The target was a DUF4129 domain-containing protein from Arenimonas, or possibly one domain of it.

Target sequence: MRGRPKPRDPLEAAWLAFTRRLRRAGLAKRPAEPPLSFGERLSALLPDQADPLRSLSQRYASWRYAPGQMSLDDKARLIAELRAYRPTAARARSGE

Starting nanobody, numbered sequentially along the chain: QVQLVESGGGLVQAGDSLRLSCAASGRTSSIFAVAWFRQAPGKEREFVAAITWFSGITYYADSVRGRFTISKDNAKNTVNLRMNSLKSEDTAIYYCAATESYDIEEAERPDGYDYWGQGTQVTVSS

Folding the sequences together gives this model.
């Protein structure tokens, strides 16, 4: 029996949750779009948020290609920052 | 330990702009986020804006969104609050605060912050 899928790495889970929040705000990641391309596209759409969006996407992409190069502390910080990002959360919630 | 020193407060007229600075020193690599809070006479300390130290993710209270901008100068370890279109309701002592906690859901609460500056007075006259 193909059993239960392995638990996702926490950083991947944080990235996926981040992309879902952006999708709900109308800024969907395309299915085959690499994280770097997504980050650059977001930066063009939200120029006042370009620095954090580039930082998050570049660091995530680096982890995907070379996960052993990221320290545990850098990983925890990136997870926290992905969770912290809200794409115009006030507009995404009606009445804000 | 981290030390924070605010500067840039003063007396201005409604509609004016003002820039506050918060200089951080000590173990600044341990900082996760820096925030500005303010306290008007007779009121509780309220959240104004926050920025994450590493990536620069920003948050704003609804009352200042669109008027205030928080930013970080990495070269100077300084967090700035540019305040445009000031109103008399913005009159307060402004405090800079820093946290090492990764719990961003506490970032708008004063008790989520371990280090505080002494405050700088901003007075907006009509």
């Amino acid at each position: 029996m193909r059993g239960r899928p392995k638990p996702r790495d926490p950083l991947e889970a944080a990235w996926l949750a981040f992309t879902r929040r952006l999708r709900r705000a109308g800024l969907a990641k395309r299915p085959a779009e690499p994280p770097l391309s997504f980050g650059e596209r977001l930066s063009a759409l939200l120029p006042d948020q370009a620095d954090p969006l580039r930082s998050l996407s570049q660091r995530y992409a680096s982890w995907r290609y070379a996960p052993g190069q990221m320290s545990l502390d850098d990983k925890a910080r990136l997870i926290a920052e992905l969770r912290a990002y809200r794409p115009t959360a006030a507009r995404a919630r009606s009445g804000e | 330990q981290v030390q924070l020193v605010e500067s840039g407060g003063g007396l201005v007229q409604a509609g004016d702009s003002l820039r506050l600075s918060c200089a951080a020193s000590g173990r600044t690599s341990s900082i996760f986020a820096v925030a500005w809070f303010r306290q008007a006479p007779g009121k509780e300390r309220e959240f104004v804006a926050a920025i994450t130290w590493f990536s620069g993710i920003t948050y704003y209270a609804d009352s200042v969104r669109g008027r205030f901008t928080i930013s970080k100068d990495n070269a100077k370890n300084t967090v700035n609050l540019r305040m445009n279109s000031l109103k008399s309701e913005d009159t307060a002592i402004y405090y800079c605060a820093a946290t090492e906690s990764y719990d961003i859901e506490e970032a708008e609460r004063p008790d989520g912050y371990d280090y505080w500056g002494q405050g700088t007075q901003v007075t907006v006259s009509s």

All structures and effects on binding described here were computed, not measured.

## Mutant 1: Tyr59

The first mutant had phenylalanine in place of Tyr59, a CDR2 residue that packed against the target's Ala84 and hydrogen-bonded to its backbone. It ranked higher than the starting design and became the baseline. The ring stayed against Ala84 without the hydrogen bond, so the hydroxyl was apparently dispensable, although the contacts did not explain the gain.

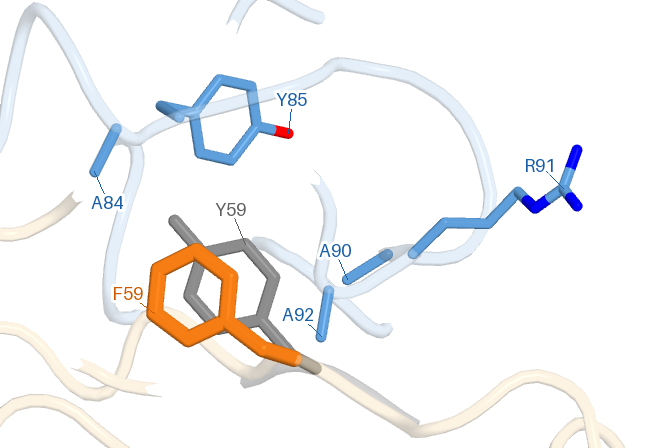
Phenylalanine (orange) in place of the binder's Tyr59 (gray), with target residues including Ala84 and Tyr85 in blue. Dashes in these pictures mark polar contacts in a single prediction; the description keeps to bonds found in a majority of the models.

## Mutant 2: Ser55

Asparagine was tried in place of the binder's Ser55, in CDR2. The serine hydrogen-bonded to the target's Ser55, Arg59 and Glu81, and its backbone also bonded to Glu81. Predicted binding was far weaker than for the baseline. No reliable pose emerged; the larger amide may not have fitted a polar site that suited a small hydroxyl.

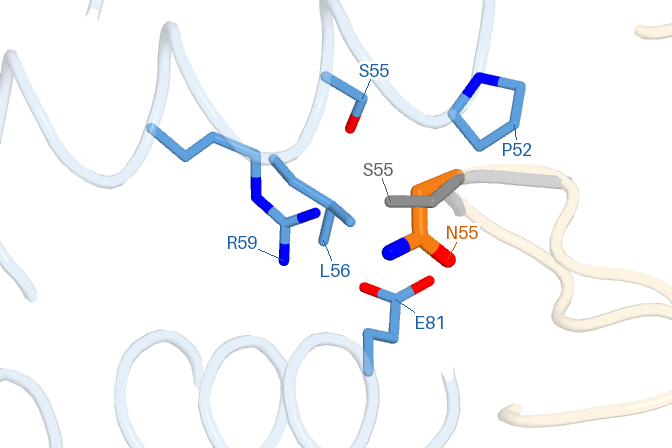
Asparagine in place of the binder's Ser55, overlaid on the baseline pose, with target Ser55, Arg59 and Glu81.

## Mutant 3: Phe32

In CDR1, histidine was put in place of Phe32, which lay against the target's Arg77, Ala80 and Glu81. This mutant ranked far lower, and the model could not place it with confidence. The alanine and the aliphatic stems of the charged residues probably offered a greasy surface better suited to phenylalanine than to a smaller, polar ring.

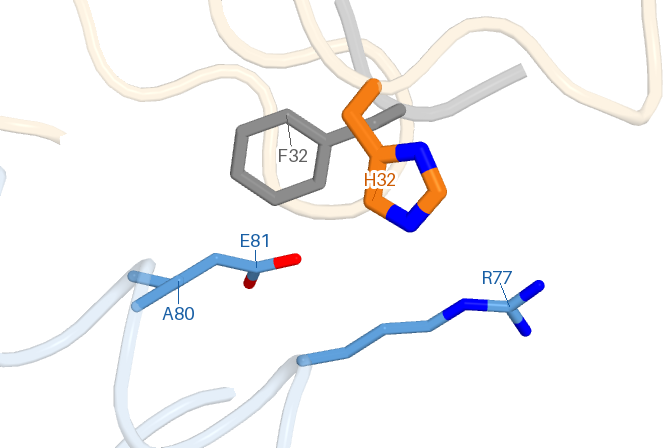
Histidine in place of the binder's Phe32, with target Arg77, Ala80 and Glu81.

## Mutant 4: Glu105

This mutant carried lysine in place of Glu105, a CDR3 residue with no persistent target contact. Its rank was essentially unchanged, and the baseline stayed. Lysine made no lasting contact either, which probably explained why reversing the charge mattered so little. Elsewhere, the backbone of the binder's Ser29 gained a hydrogen bond to target Arg77.

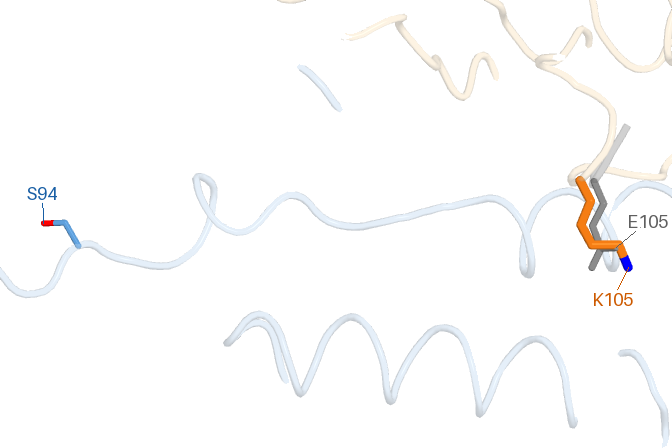
Lysine in place of the binder's Glu105, with target Ser94.

## Mutant 5: Thr52

Isoleucine went in place of Thr52, which reached from CDR2 to pack against and hydrogen-bond to the target's Glu81. The mutant was predicted to bind about as tightly as the baseline and was not kept. Isoleucine retained only the packing, and the binder's Ser55 lost its bonds to target Ser55 and Arg59. New hydrogen bonds from the binder's Ser29 and Ile31 backbones to target Arg77 may have offset these losses.

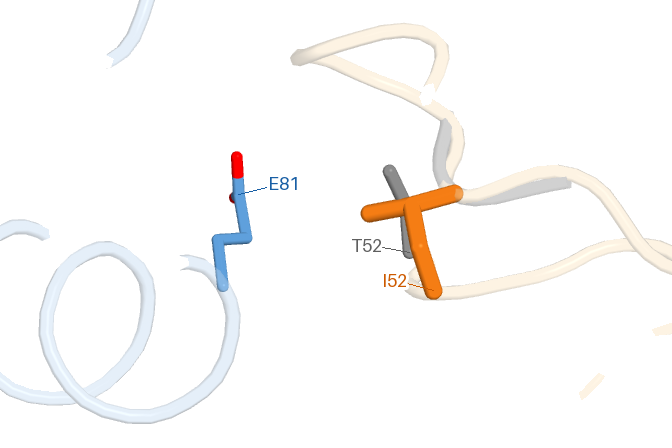
Isoleucine in place of the binder's Thr52, with target Glu81.

## Mutant 6: Phe54

The mutation here was arginine in place of Phe54, a CDR2 residue that rested on the target's Arg59 in the baseline. The design ranked far lower. It had no dependable pose, plausibly because a long, positively charged side chain was unwelcome near the target's Arg59 and Arg77.

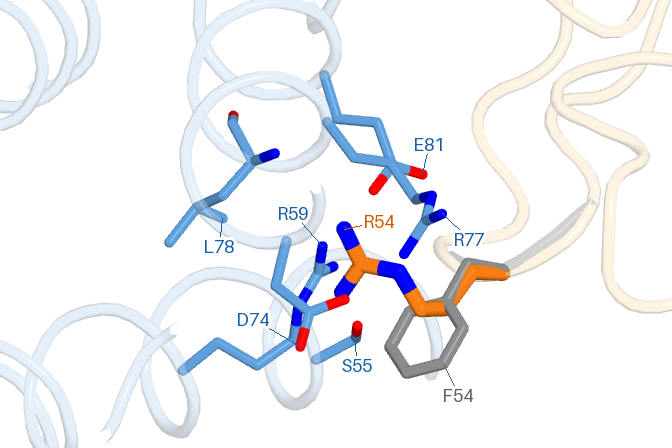
Arginine in place of the binder's Phe54, overlaid on the baseline pose, with target Arg59, Arg77 and Glu81.

## Mutant 7: Ile57

Threonine was tested in place of Ile57, the CDR2 residue packed against the target's Glu81 and Tyr85. This mutant was predicted to bind far more weakly, and its position on the target was uncertain. Threonine branches like isoleucine but is shorter and more polar, so it probably covered this patch poorly.

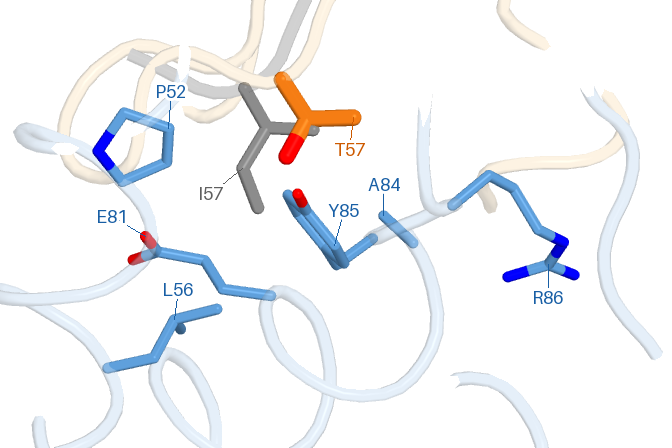
Threonine in place of the binder's Ile57, with target Glu81, Ala84 and Tyr85.

## Mutant 8: Phe54

With valine in place of Phe54, a small branched group replaced the ring that lay on the target's Arg59. The mutant ranked far higher and became the baseline. Valine packed against target Arg77 instead. The binder's Ser29 and Ile31 backbones gained hydrogen bonds to that arginine, while its Tyr102 lost one. A compact nonpolar side chain may have let the loops settle better around Arg77. The backbone bonds alone were an unlikely explanation, since they had also appeared in mutant 5 without a net gain.

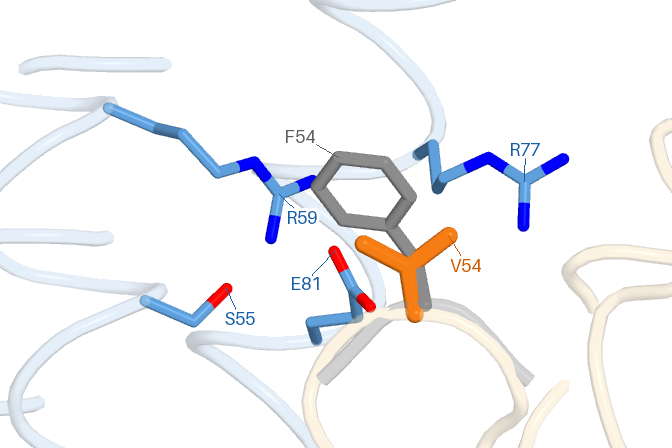
Valine in place of the binder's Phe54, with target Arg59, Arg77 and Glu81.

## Mutant 9: Val54

Glycine in place of Val54 removed the side chain that packed on the target's Arg77. Predicted binding became far weaker. Glycine only grazed target Arg59 and Glu81, while the binder's Phe32 lost contact with Arg77 and its Ser55 lost a hydrogen bond to Glu81. New packing, of binder Thr52 on Glu81 and of binder Ser55 and Ile57 on target Leu56, did not compensate. Position 54 seemed to need some nonpolar bulk, and glycine may also have loosened the loop.

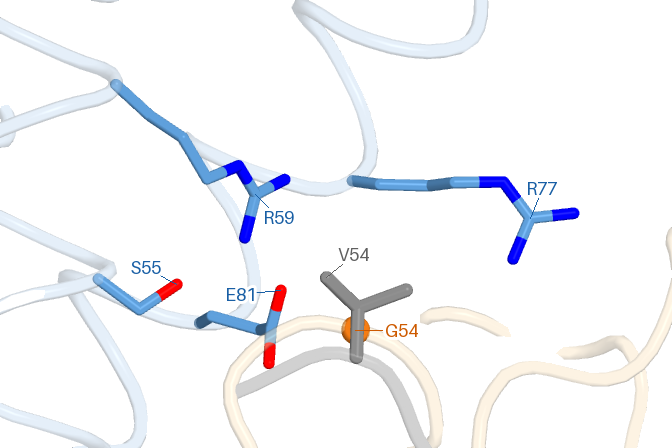
Glycine in place of the binder's Val54, with target Arg59, Arg77 and Glu81.

## Mutant 10: Gly56

Leucine was introduced in place of Gly56, a CDR2 residue that only brushed the target's Pro52. This design was predicted to bind more tightly, and it became the baseline. The leucine packed against target Asp51, probably adding buried surface where glycine had no side chain to offer.

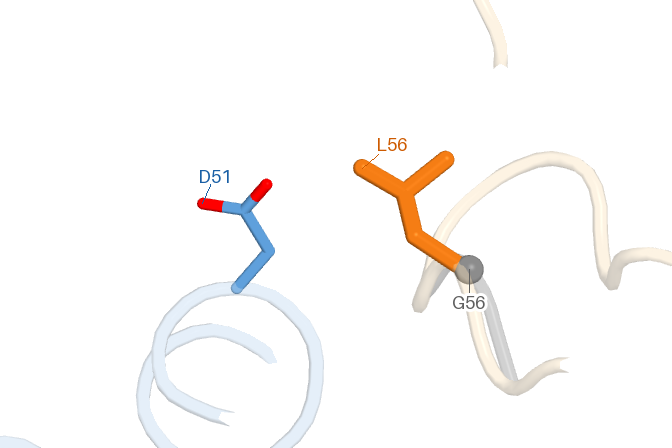
Leucine in place of the binder's Gly56, with target Asp51.

## Mutant 11: Ile57

Glutamate in place of Ile57 put an acid at the position that packed against the target's Glu81 and Tyr85. The mutant ranked far below the baseline and had no convincing pose. Lost nonpolar packing and repulsion from Glu81 were both plausible causes.

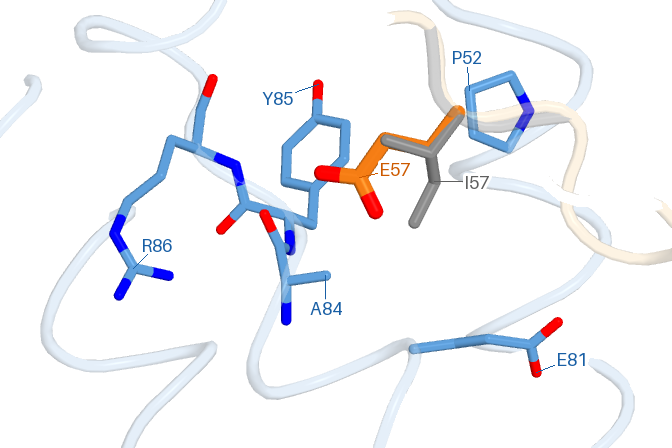
Glutamate in place of the binder's Ile57, overlaid on the baseline pose, with target Glu81 and Tyr85.

## Mutant 12: Ile57

Alanine in place of Ile57 cut the side chain lying on the target's Glu81 and Tyr85 down to a methyl group. Far weaker binding was predicted. Alanine made only glancing contact with target Pro52 and Tyr85, and the binder's Phe32 came away from target Arg77. A nonpolar group this small was apparently unable to fill the site.

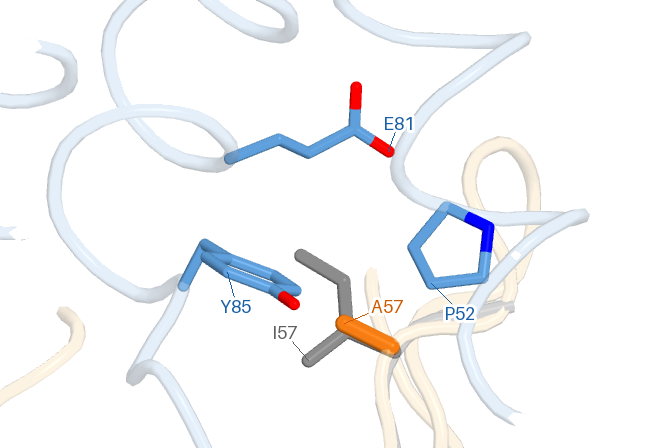
Alanine in place of the binder's Ile57, with target Pro52, Glu81 and Tyr85.

## Mutant 13: Ile57

Phenylalanine in place of Ile57 brought an aromatic ring to the same contact with the target's Glu81 and Tyr85. It ranked far lower than the baseline. The ring packed on target Pro52, Ala84 and Tyr85 but no longer on Glu81. Together with the threonine, glutamate and alanine results, this suggested that the site depended on isoleucine's size and shape as well as its hydrophobicity.

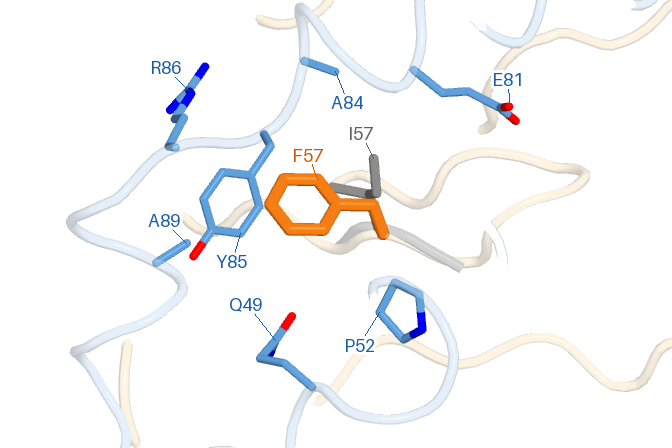
Phenylalanine in place of the binder's Ile57, with target Pro52, Glu81, Ala84 and Tyr85.

## Mutant 14: Tyr102

In CDR3, isoleucine was put in place of Tyr102, which hydrogen-bonded to the target's Asp73 and packed along Ala76, Arg77 and Ala80. The mutant was predicted to bind more weakly. Isoleucine kept Ala76 and Arg77 but lost Ala80 and the Asp73 bond, probably for lack of reach and a hydroxyl. Gains in CDR2 did not make up for this: binder Thr52 bonded to target Glu81, Val54 packed on target Arg59, and the Ser55 residues of the two chains hydrogen-bonded.

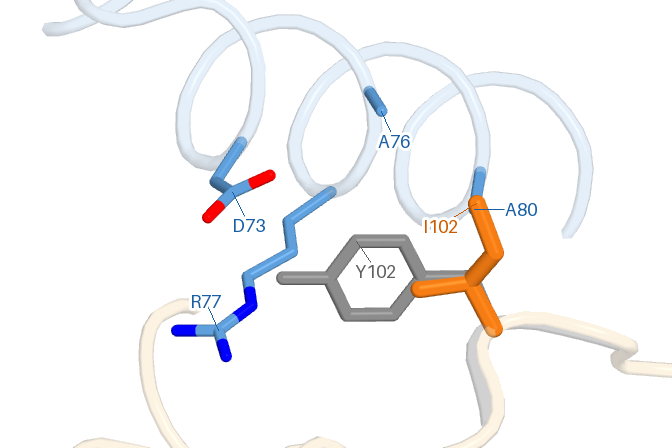
Isoleucine in place of the binder's Tyr102, with target Asp73, Ala76, Arg77 and Ala80.

## Mutant 15: Phe59

Serine in place of Phe59 took away the ring that sat on the target's Ala84. The design ranked about level with the baseline, which was retained. Serine had no stable contact, but the binder's Ile104 gained packing on target Ala80 and Arg83. Either this compensated, or the ring had contributed little.

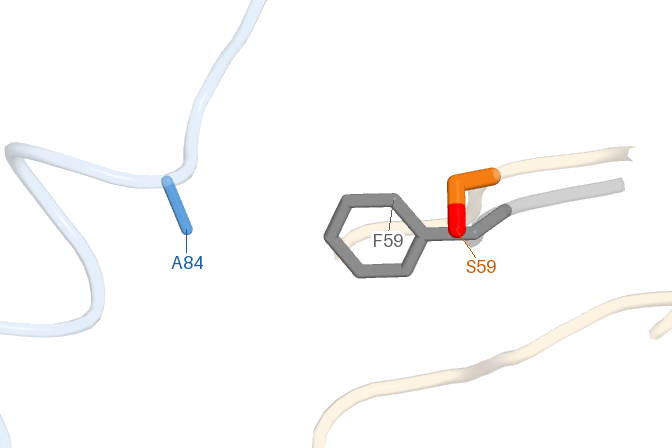
Serine in place of the binder's Phe59, with target Ala84.

## Mutant 16: Tyr102

This mutant had tryptophan in place of Tyr102, whose ring lay along the target's Ala76, Arg77 and Ala80 and whose hydroxyl bonded to Asp73. It ranked far lower. Tryptophan kept only the Ala76 contact. The larger ring probably could not lie along the helix as tyrosine did and, like isoleucine, it made no bond to Asp73.

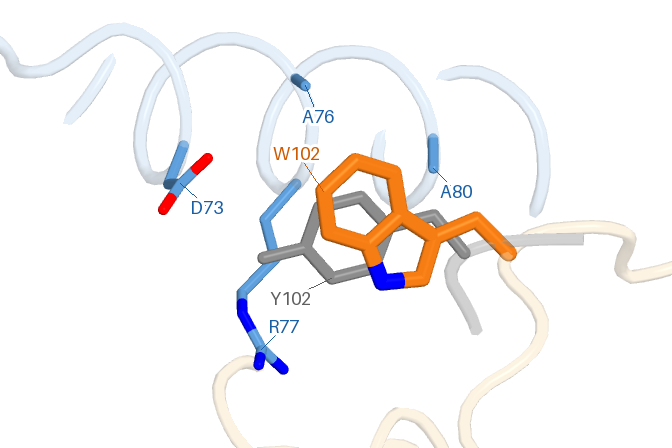
Tryptophan in place of the binder's Tyr102, with target Asp73, Ala76, Arg77 and Ala80.

## The resulting design

The best design overall was mutant 10, which combined valine in place of Phe54, leucine in place of Gly56 and phenylalanine in place of Tyr59, all in CDR2. It ranked far higher than the starting nanobody, and its interface was predicted with confidence.

Final sequence: QVQLVESGGGLVQAGDSLRLSCAASGRTSSIFAVAWFRQAPGKEREFVAAITWVSLITFYADSVRGRFTISKDNAKNTVNLRMNSLKSEDTAIYYCAATESYDIEEAERPDGYDYWGQGTQVTVSS

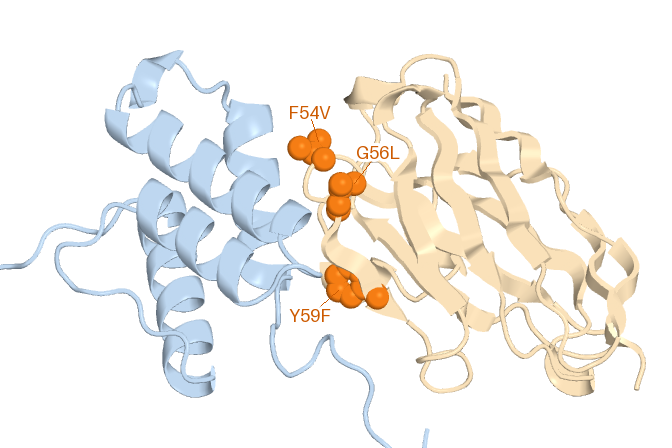
The final complex, with the target in pale blue, the binder in pale orange and the mutated side chains as orange spheres.

## What the target wanted

The predictions favored a binder that covered the target helix from Asp73 to Ala84, along with neighboring Tyr85, and centered on Arg77 and Glu81. On the binder, this meant phenylalanine at 32 against both central residues, a small hydrogen-bonding serine at 55 for Glu81, and isoleucine at 57 across Glu81 and Tyr85. Tyrosine at 102 supplied both a ring along the helix and a hydroxyl for Asp73.

The models also preferred a compact nonpolar side chain at binder position 54, with valine against target Arg77, and leucine over glycine at 56, reaching target Asp51. Position 59 did better with phenylalanine than tyrosine but tolerated serine. Positions 52 and 105 each accepted the substitution tried.

The predictions argued against histidine at 32, asparagine at 55, and a positive charge or a missing side chain at 54. They also disfavored smaller, polar, acidic or aromatic replacements at 57, and isoleucine or tryptophan at 102. Although much of the target site was charged, it appeared to want closely fitted nonpolar side chains supported by well-placed hydrogen bonds.